Researcher: The target is an XkdN-like protein from Lactobacillaceae: MTTSIEAFLAPNVTPIENAEVNFDRFKAPFIVKPLSQAEAETIRKANMKREKNKLGGTTAQLNQNGYVDGLILAAVVQPDLNNADLQKSYGTPGKPLDTLRAMLLAGEYAELGNQVQKVSGFDEEEDVDEVAEDVKN

The starting binder is a nanobody, numbered sequentially along its chain: QVQLQESGGGLVQAGGSLRLSCAASGSFFFFMNTTWYRQAPGKQREWVATMDFDGELQYASSVEGRFTLSRDNAKNTVYLQMNSLKPEDTAVYYCNLKIFAFQYWGQGTQVTVSS

Predicted structure:
Amino acid sequence: MTTSIEAFLAPNVTPIENAEVNFDRFKAPFIVKPLSQAEAETIRKANMKREKNKLGGTTAQLNQNGYVDGLILAAVVQPDLNNADLQKSYGTPGKPLDTLRAMLLAGEYAELGNQVQKVSGFDEEEDVDEVAEDVKN
Amino acid sequence: QVQLQESGGGLVQAGGSLRLSCAASGSFFFFMNTTWYRQAPGKQREWVATMDFDGELQYASSVEGRFTLSRDNAKNTVYLQMNSLKPEDTAVYYCNLKIFAFQYWGQGTQVTVSS
């Protein structure tokens, strides 16, 4: 079969829908979007630190916590975490990540992160029985 | 950096119970994708149980009905309740936490079930 480039054009690809994340303390859901590889890479680069190695060269090390927080922040489309009134109401003007972290209980932030992982496809590759077989190796 | 610590292992007679804990620390948020593995001496490591991204609980057939996963988000801890223990359950038990593309492992806790 000949595969046409038409199958890969952006208008012809099925979009991944946003996910709603409901927390009882809020009157409206959070909404998170899927992250593209391009978005993830931009966030990864923003969280790299350059460190000297023992041979005098430079190695890049990833700030994993900053990267994970950055992914979650970039995925939230509702509420608008750049809204000045929202930020002020949590005492975090100019700081959208700090605003998000102040809004949520620790368990709520963890659930938001789970949903960002799910909507972006981090959850899709393994049957747990298959993982058990692979772990043996 | 996230660090995991297993605890709750020990020596127990067959038919007994233990509760293992996997506590995350360092930096935090607790994700659903937590897995227990075990490794007996001279054997390959085997999967035991998983709490997946949807919060669904999945168990290896050898432990289903005897082992139960739970979590306490306030303590950043996942528990593995092990009932009706058998000598075959003797192993070092490890927890694994998967956050996006990262995996974190604990050092393990020994469980020994005497006949």
């Amino acid at each position: 079969m000949t595969t046409s480039i038409e199958a890969f054009l952006a208008p012809n690809v099925t979009p991944i829908e946003n996910a709603e994340v409901n927390f009882d303390r809020f009157k409206a859901p959070f909404i998170v979007k899927p992250l593209s590889q391009a978005e993830a890479e931009t966030i990864r680069k923003a969280n790299m630190k350059r460190e000297k190695n023992k041979l005098g060269g430079t190695t890049a090390q990833l700030n994993q916590n900053g990267y994970v927080d950055g992914l979650i922040l970039a995925a939230v489309v509702q509420p608008d975490l750049n809204n000045a009134d929202l930020q002020k109401s949590y005492g975090t003007p100019g700081k959208p990540l700090d605003t998000l972290r102040a809004m949520l209980l620790a368990g709520e932030y963890a659930e938001l992160g789970n949903q960002v992982q799910k909507v972006s496809g981090f959850d899709e590759e393994e049957d747990v029985d298959e993982v058990a077989e692979d772990v043996k190796n | 950096q996230v660090q995991l610590q297993e605890s709750g292992g020990g020596l127990v007679q067959a038919g007994g119970s233990l509760r293992l804990s996997c506590a995350a620390s360092g930096s935090f948020f607790f994700f659903m994708n937590t897995t227990w593995y075990r490794q007996a001496p001279g054997k390959q490591r085997e999967w035991v149980a998983t709490m997946d991204f949807d919060g669904e609980l999945q168990y290896a057939s050898s432990v289903e009905g005897r082992f139960t996963l739970s979590r306490d988000n306030a303590k950043n801890t996942v528990y593995l309740q092990m009932n009706s223990l058998k000598p075959e359950d003797t192993a070092v038990y490890y927890c694994n936490l998967k956050i996006f593309a990262f995996q974190y492992w604990g050092q393990g806790t020994q469980v020994t079930v005497s006949s």

Where does it sit?

Modeller: On a mostly helical surface spanning target residues L62 to I72 and Y109 to K118, plus an acidic loop from F122 to E130. All structures and outcomes here come from prediction, with nothing measured in an assay.

Researcher: Is the interaction likely to be reinforced by F31Y in CDR1?

Modeller: No, it is likely left as is. Binder F31 rests against target G113, N114 and Q117, whereas tyrosine finds no lasting contact and the pose shifts. Those contacts may contribute little, and we keep the starting design.

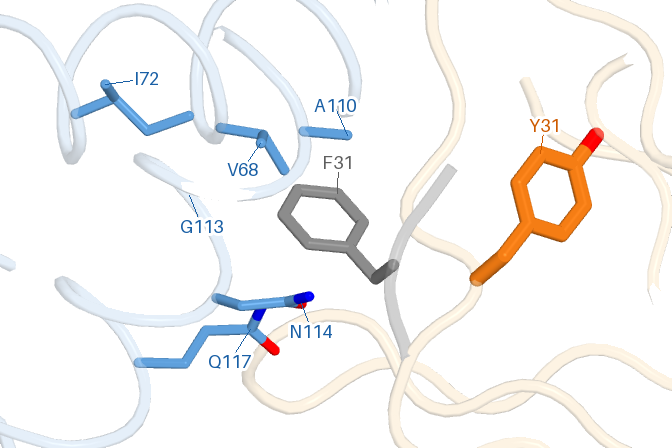
F31Y near target G113, N114 and Q117, with the old side chain gray, the new one orange and target residues blue. These views use one predicted model apiece and draw its polar contacts as dashes; some don't hold up in repeat predictions, and the text doesn't count them.

Researcher: Does F53H/A101L improve binding?

Modeller: No, predicted binding declines. In CDR2, F53 lies against target Q117, F122 and D123, while A101 in CDR3 grazes F122. The mutant has no reliable placement, so neither substitution can be singled out, and both are dropped.

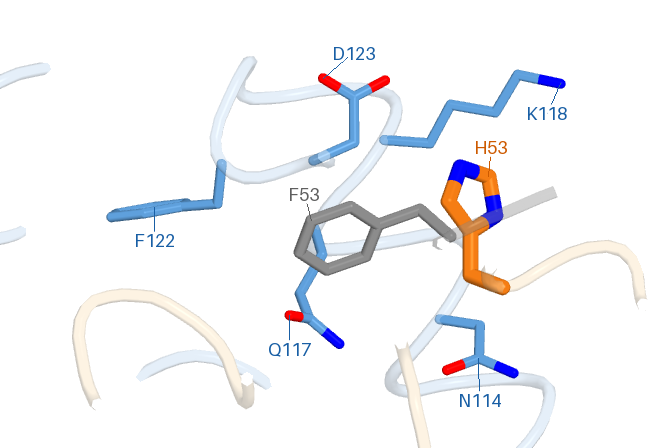
F53H beside target Q117, F122 and D123.

Researcher: Q58M in CDR2: keep or toss?

Modeller: Toss, as modelled binding worsens. Binder Q58 only brushes target V128, yet with methionine the docking becomes uncertain. So faint a contact doesn't explain the loss.

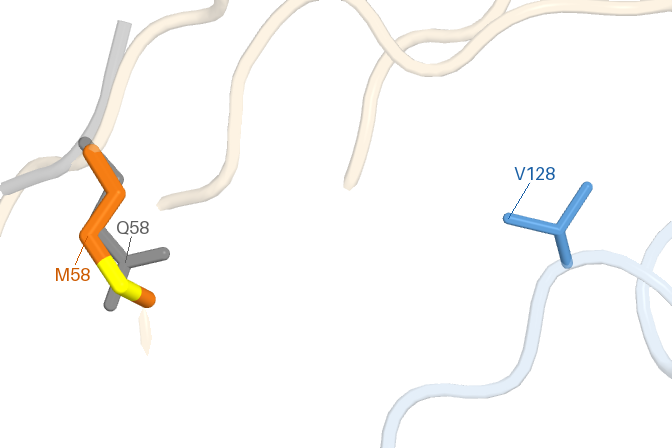
Q58M near target V128.

Researcher: Is the F53N mutant going to bind worse?

Modeller: No, about equally in the prediction. Asparagine gives up the ring's packing on target Q117 and F122 but stays against D123 and hydrogen bonds to it. Binder S27 also loses its hydrogen bond to target N65. Gains and losses may cancel, and F53 stays for now.

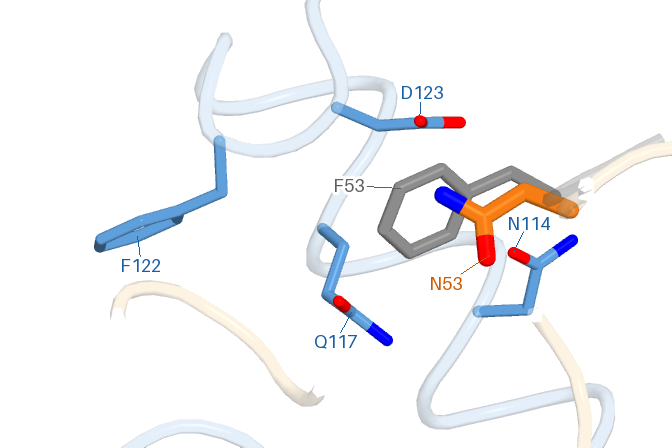
F53N with target Q117, F122 and D123.

Researcher: Does F53L tighten or loosen the modelled complex?

Modeller: It tightens it. The pose shifts, and leucine retains target Q117 and D123 while trading F122 for N114 and K118. A compact, branched side chain may fit the carbon-rich parts of these polar residues better than a flat ring does. This becomes the current lead.

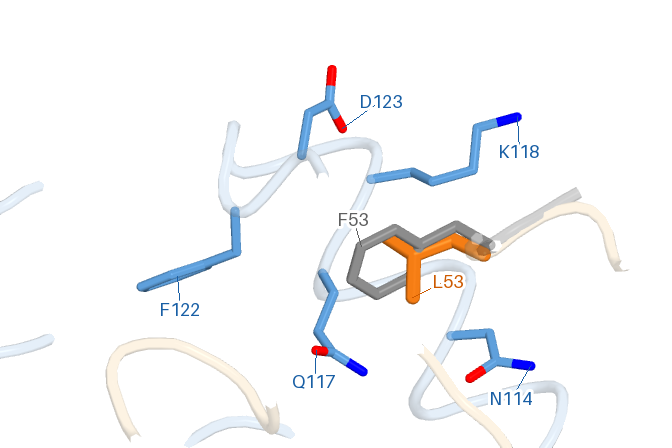
F53L among target N114, Q117, K118, F122 and D123.

Researcher: Is the interaction likely to be reinforced by F30L/F31M?

Modeller: Yes, likely reinforced. In the current lead, neither CDR1 phenylalanine holds a stable contact. After another pose shift, L30 meets target A110, and M31 nestles against I72, Y109, A110 and G113, with a backbone hydrogen bond to Q117. This new nonpolar packing seems to outweigh two lost contacts, binder M32 with target N114 and binder L53 with target K118. Both substitutions carry forward and share the credit.

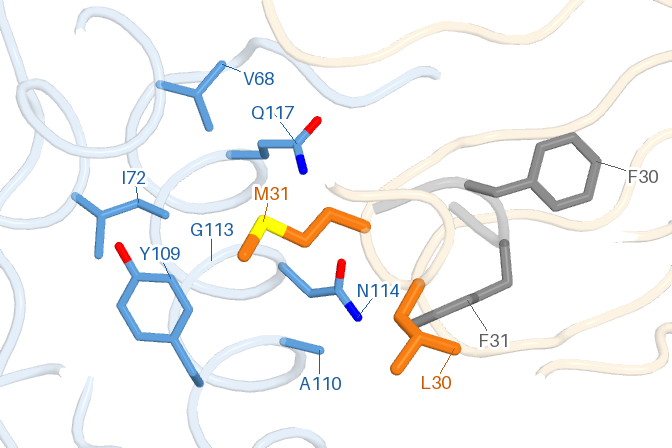
F30L/F31M near target I72, Y109, A110, G113 and Q117, with the old binder laid onto the new pose.

Researcher: Does F100Y/Y104R in CDR3 improve on the current lead?

Modeller: No, predicted binding declines sharply. F100 occupies a largely hydrophobic pocket of target V68, L71, V116, Q117 and F122, and Y104 hydrogen bonds to target Q64. The mutant has no dependable pose. Burying a hydroxyl could be costly, but the arginine may also be responsible. Neither is kept.

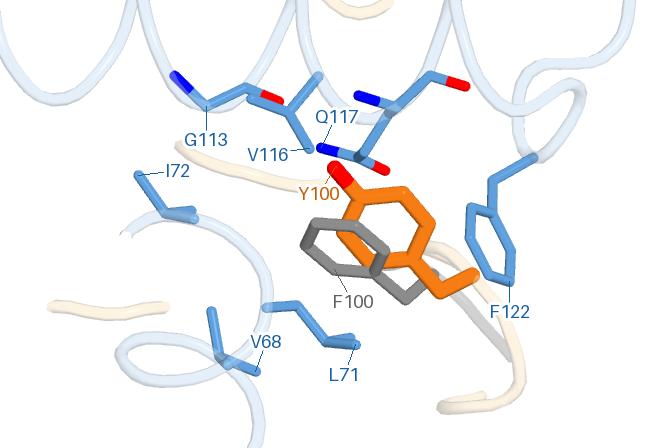
F100Y among target V68, L71, V116, Q117 and F122, with the mutant laid onto the earlier design's pose.

Researcher: L30R: keep or toss?

Modeller: Either, since computed binding is about the same. Leucine sits on target A110, while arginine skims A106, G107, A110 and N114 in a shifted pose. The position may be exposed enough to tolerate a charge. L30 stays.

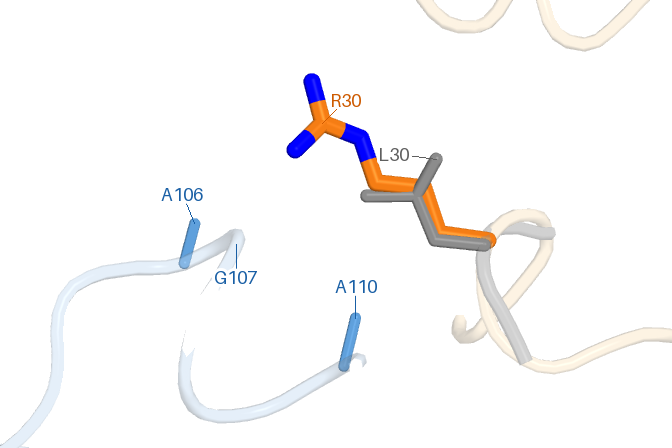
L30R near target A106, G107 and A110.

Researcher: Is the L53W mutant going to bind worse?

Modeller: Yes, it is predicted to. Leucine now contacts target N114, Q117 and D123, with a backbone hydrogen bond to N114. Tryptophan reaches only N114 and K118, and binder D54 loses its salt bridge to K118. Binder L30 gains a backbone hydrogen bond to N114, apparently too little to compensate. The large ring probably fits poorly, so L53 stays.

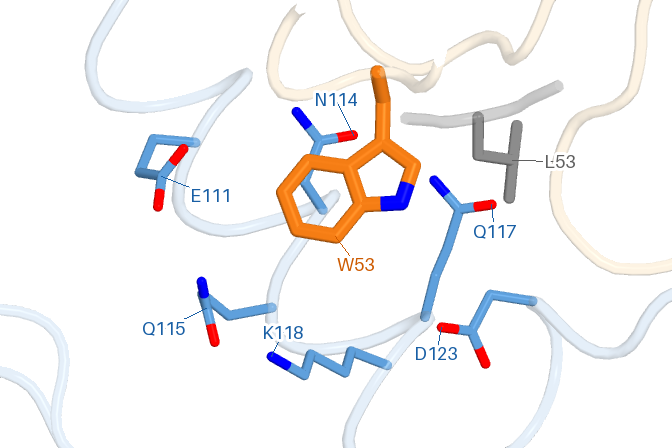
L53W beside target N114, Q117, K118 and D123.

Researcher: Does F100W tighten or loosen the modelled complex?

Modeller: It loosens it greatly and is discarded. Tryptophan touches the same target residues, V68, L71, V116, Q117 and F122, and retains the backbone hydrogen bond to Q117, so the contacts don't explain the drop. The pose does shift, which suggests the pocket cannot take a bigger ring without displacing the binder.

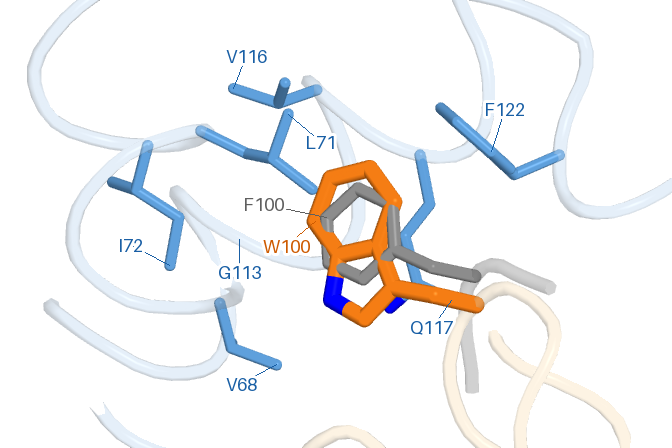
F100W among target V68, L71, V116, Q117 and F122.

Researcher: Is the interaction likely to be reinforced by F102L in CDR3?

Modeller: Yes, likely reinforced. Phenylalanine spans target L62, Q64, Y67 and V68, whereas leucine keeps just Q64 and Y67, and the binder's framework W47 gains contact with target V128. The smaller side chain may let the whole binder seat better. This is now the current lead.

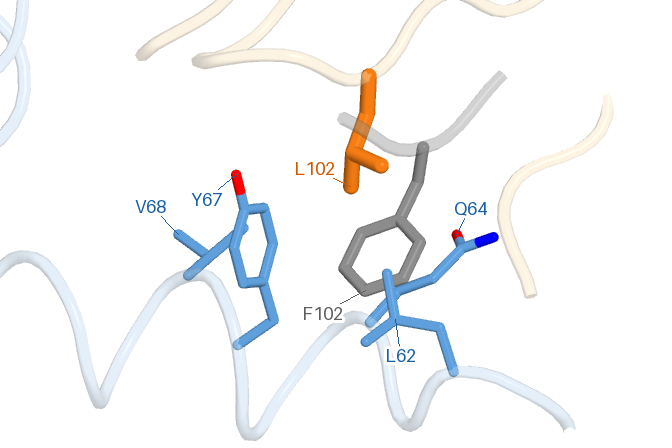
F102L beside target L62, Q64, Y67 and V68.

Researcher: Does S27N/D52L improve binding?

Modeller: Yes, predicted binding improves. In CDR1, N27 hydrogen bonds to target N65, which serine was only grazing. In CDR2, D52 had no stable partner, but L52 leans on target D123, and binder N33 and the L53 backbone both gain hydrogen bonds to D123. Removing a negative charge beside the acidic loop plausibly helps, though the two effects can't be separated. Both carry forward.

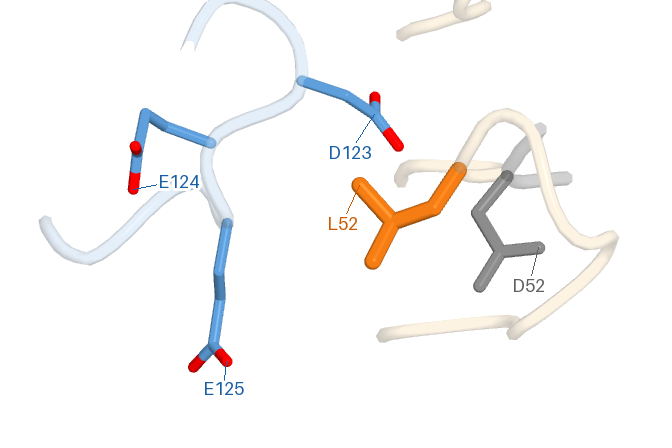
D52L next to target D123, E124 and E125.

Researcher: F28L in CDR1: keep or toss?

Modeller: Either, as modelled binding hardly changes. Leucine holds target V68 but lets go of N65. Binder N27 loses its hydrogen bond to N65, and M31 trades target Y109 for V68, while binder F100 and L102 pick up target Y67 and L62, respectively. It looks like an even exchange, and F28 stays.

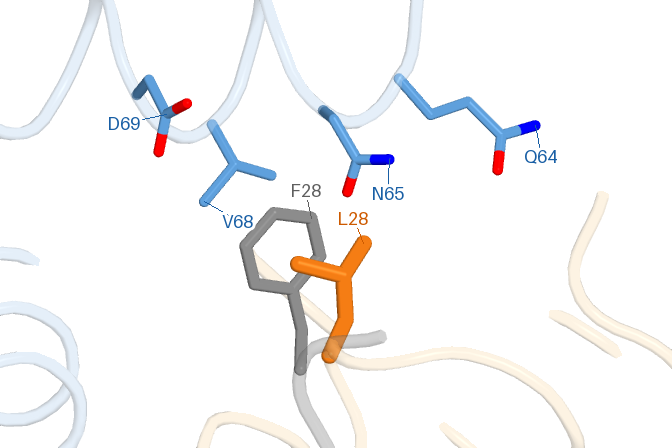
F28L near target N65 and V68.

Researcher: Is the N27G/F100L mutant going to bind worse?

Modeller: Yes, far worse in the prediction. Glycine forfeits the hydrogen bond to target N65. Leucine remains in the pocket but misses target I72 and V116, both of which F100 reaches in the current lead. Binder L52's packing and L53's hydrogen bond to target D123 also disappear. An underfilled pocket is a plausible cause, though glycine could contribute. Both are dropped.

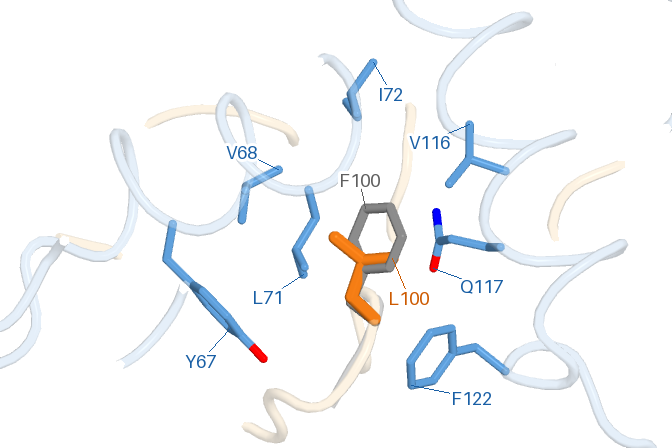
F100L among target V68, L71, I72, V116, Q117 and F122.

Researcher: Does M31L/L52I tighten or loosen the modelled complex?

Modeller: It loosens it substantially. L31 keeps target A110, G113 and the backbone bond to Q117, and adds N114, but loses methionine's reach to I72 and Y109. Binder positions 52 and 53 both disengage from target D123, and N27 loses target N65, while framework R45 gains target V135. Shape seems to matter beyond hydrophobicity, though the blame can't be divided. The current lead stands.

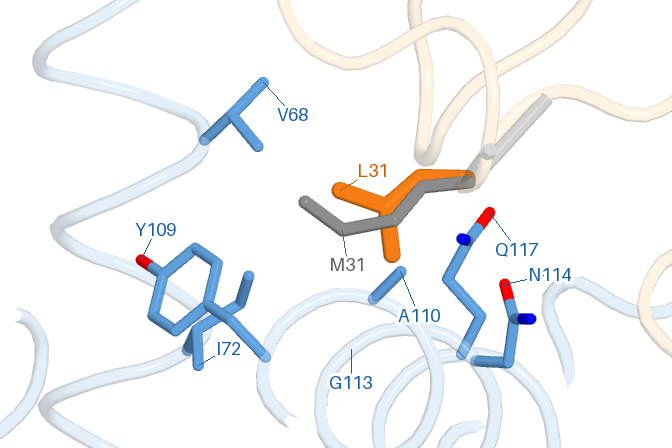
M31L near target I72, Y109, A110, G113 and N114.

Researcher: Is the interaction likely to be reinforced by L52R/Q58D?

Modeller: No, it is likely left as is. Arginine swaps leucine's packing on target D123 for glancing contacts with D123, E124 and E125, and aspartate loses Q58's contact with target E125. Attraction between arginine and the acidic loop might offset those losses, but no salt bridge appears. Neither is adopted.

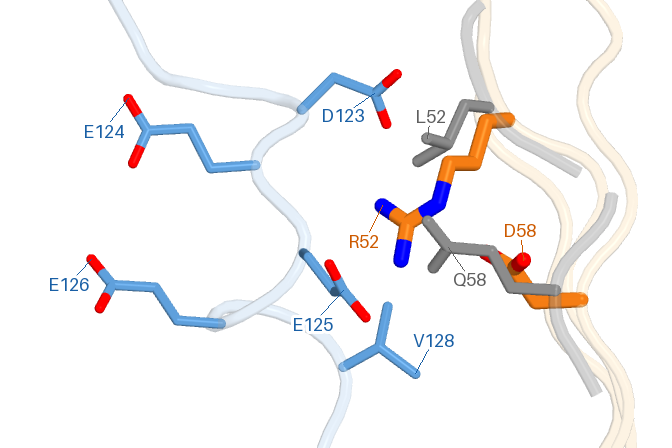
L52R/Q58D beside target D123, E124 and E125.

Researcher: Which design comes out best overall?

Modeller: The one carrying S27N/F30L/F31M/D52L/F53L/F102L, predicted to bind far better than the start, with a confidently modelled interface: QVQLQESGGGLVQAGGSLRLSCAASGNFFLMMNTTWYRQAPGKQREWVATMLLDGELQYASSVEGRFTLSRDNAKNTVYLQMNSLKPEDTAVYYCNLKIFALQYWGQGTQVTVSS

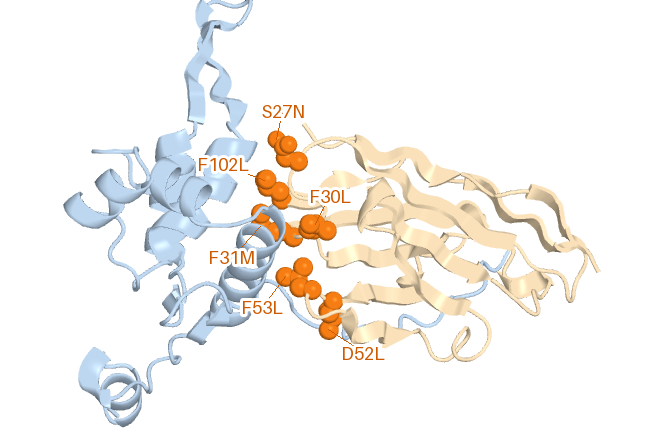
The whole final complex, with the target pale blue, the binder pale orange and side chains that differ from the start as orange spheres.

Researcher: What does this target want from a binder?

Modeller: The predictions favor phenylalanine at binder position 100, filling the pocket of target V68, L71, I72, V116, Q117 and F122. Beside it, they favor a long, flexible methionine at 31 reaching target I72 and Y109. Leucine is preferred to phenylalanine at 53, against target N114, Q117 and D123, and at 102, against target Q64 and Y67.

Polar contacts surround that core: binder N27 with target N65, N33 with D123, D54 with K118, and Y104 with Q64. Binder positions 28 and 30 look more forgiving. Position 52, facing the acidic loop, does well with leucine and tolerates arginine when paired with Q58D.

The predictions disfavor tryptophan at 53 or 100 and methionine at 58. Tyrosine or leucine at 100, histidine at 53, leucine at 31 and isoleucine at 52 also call for caution, although each fares badly only as part of a pair and is untested alone.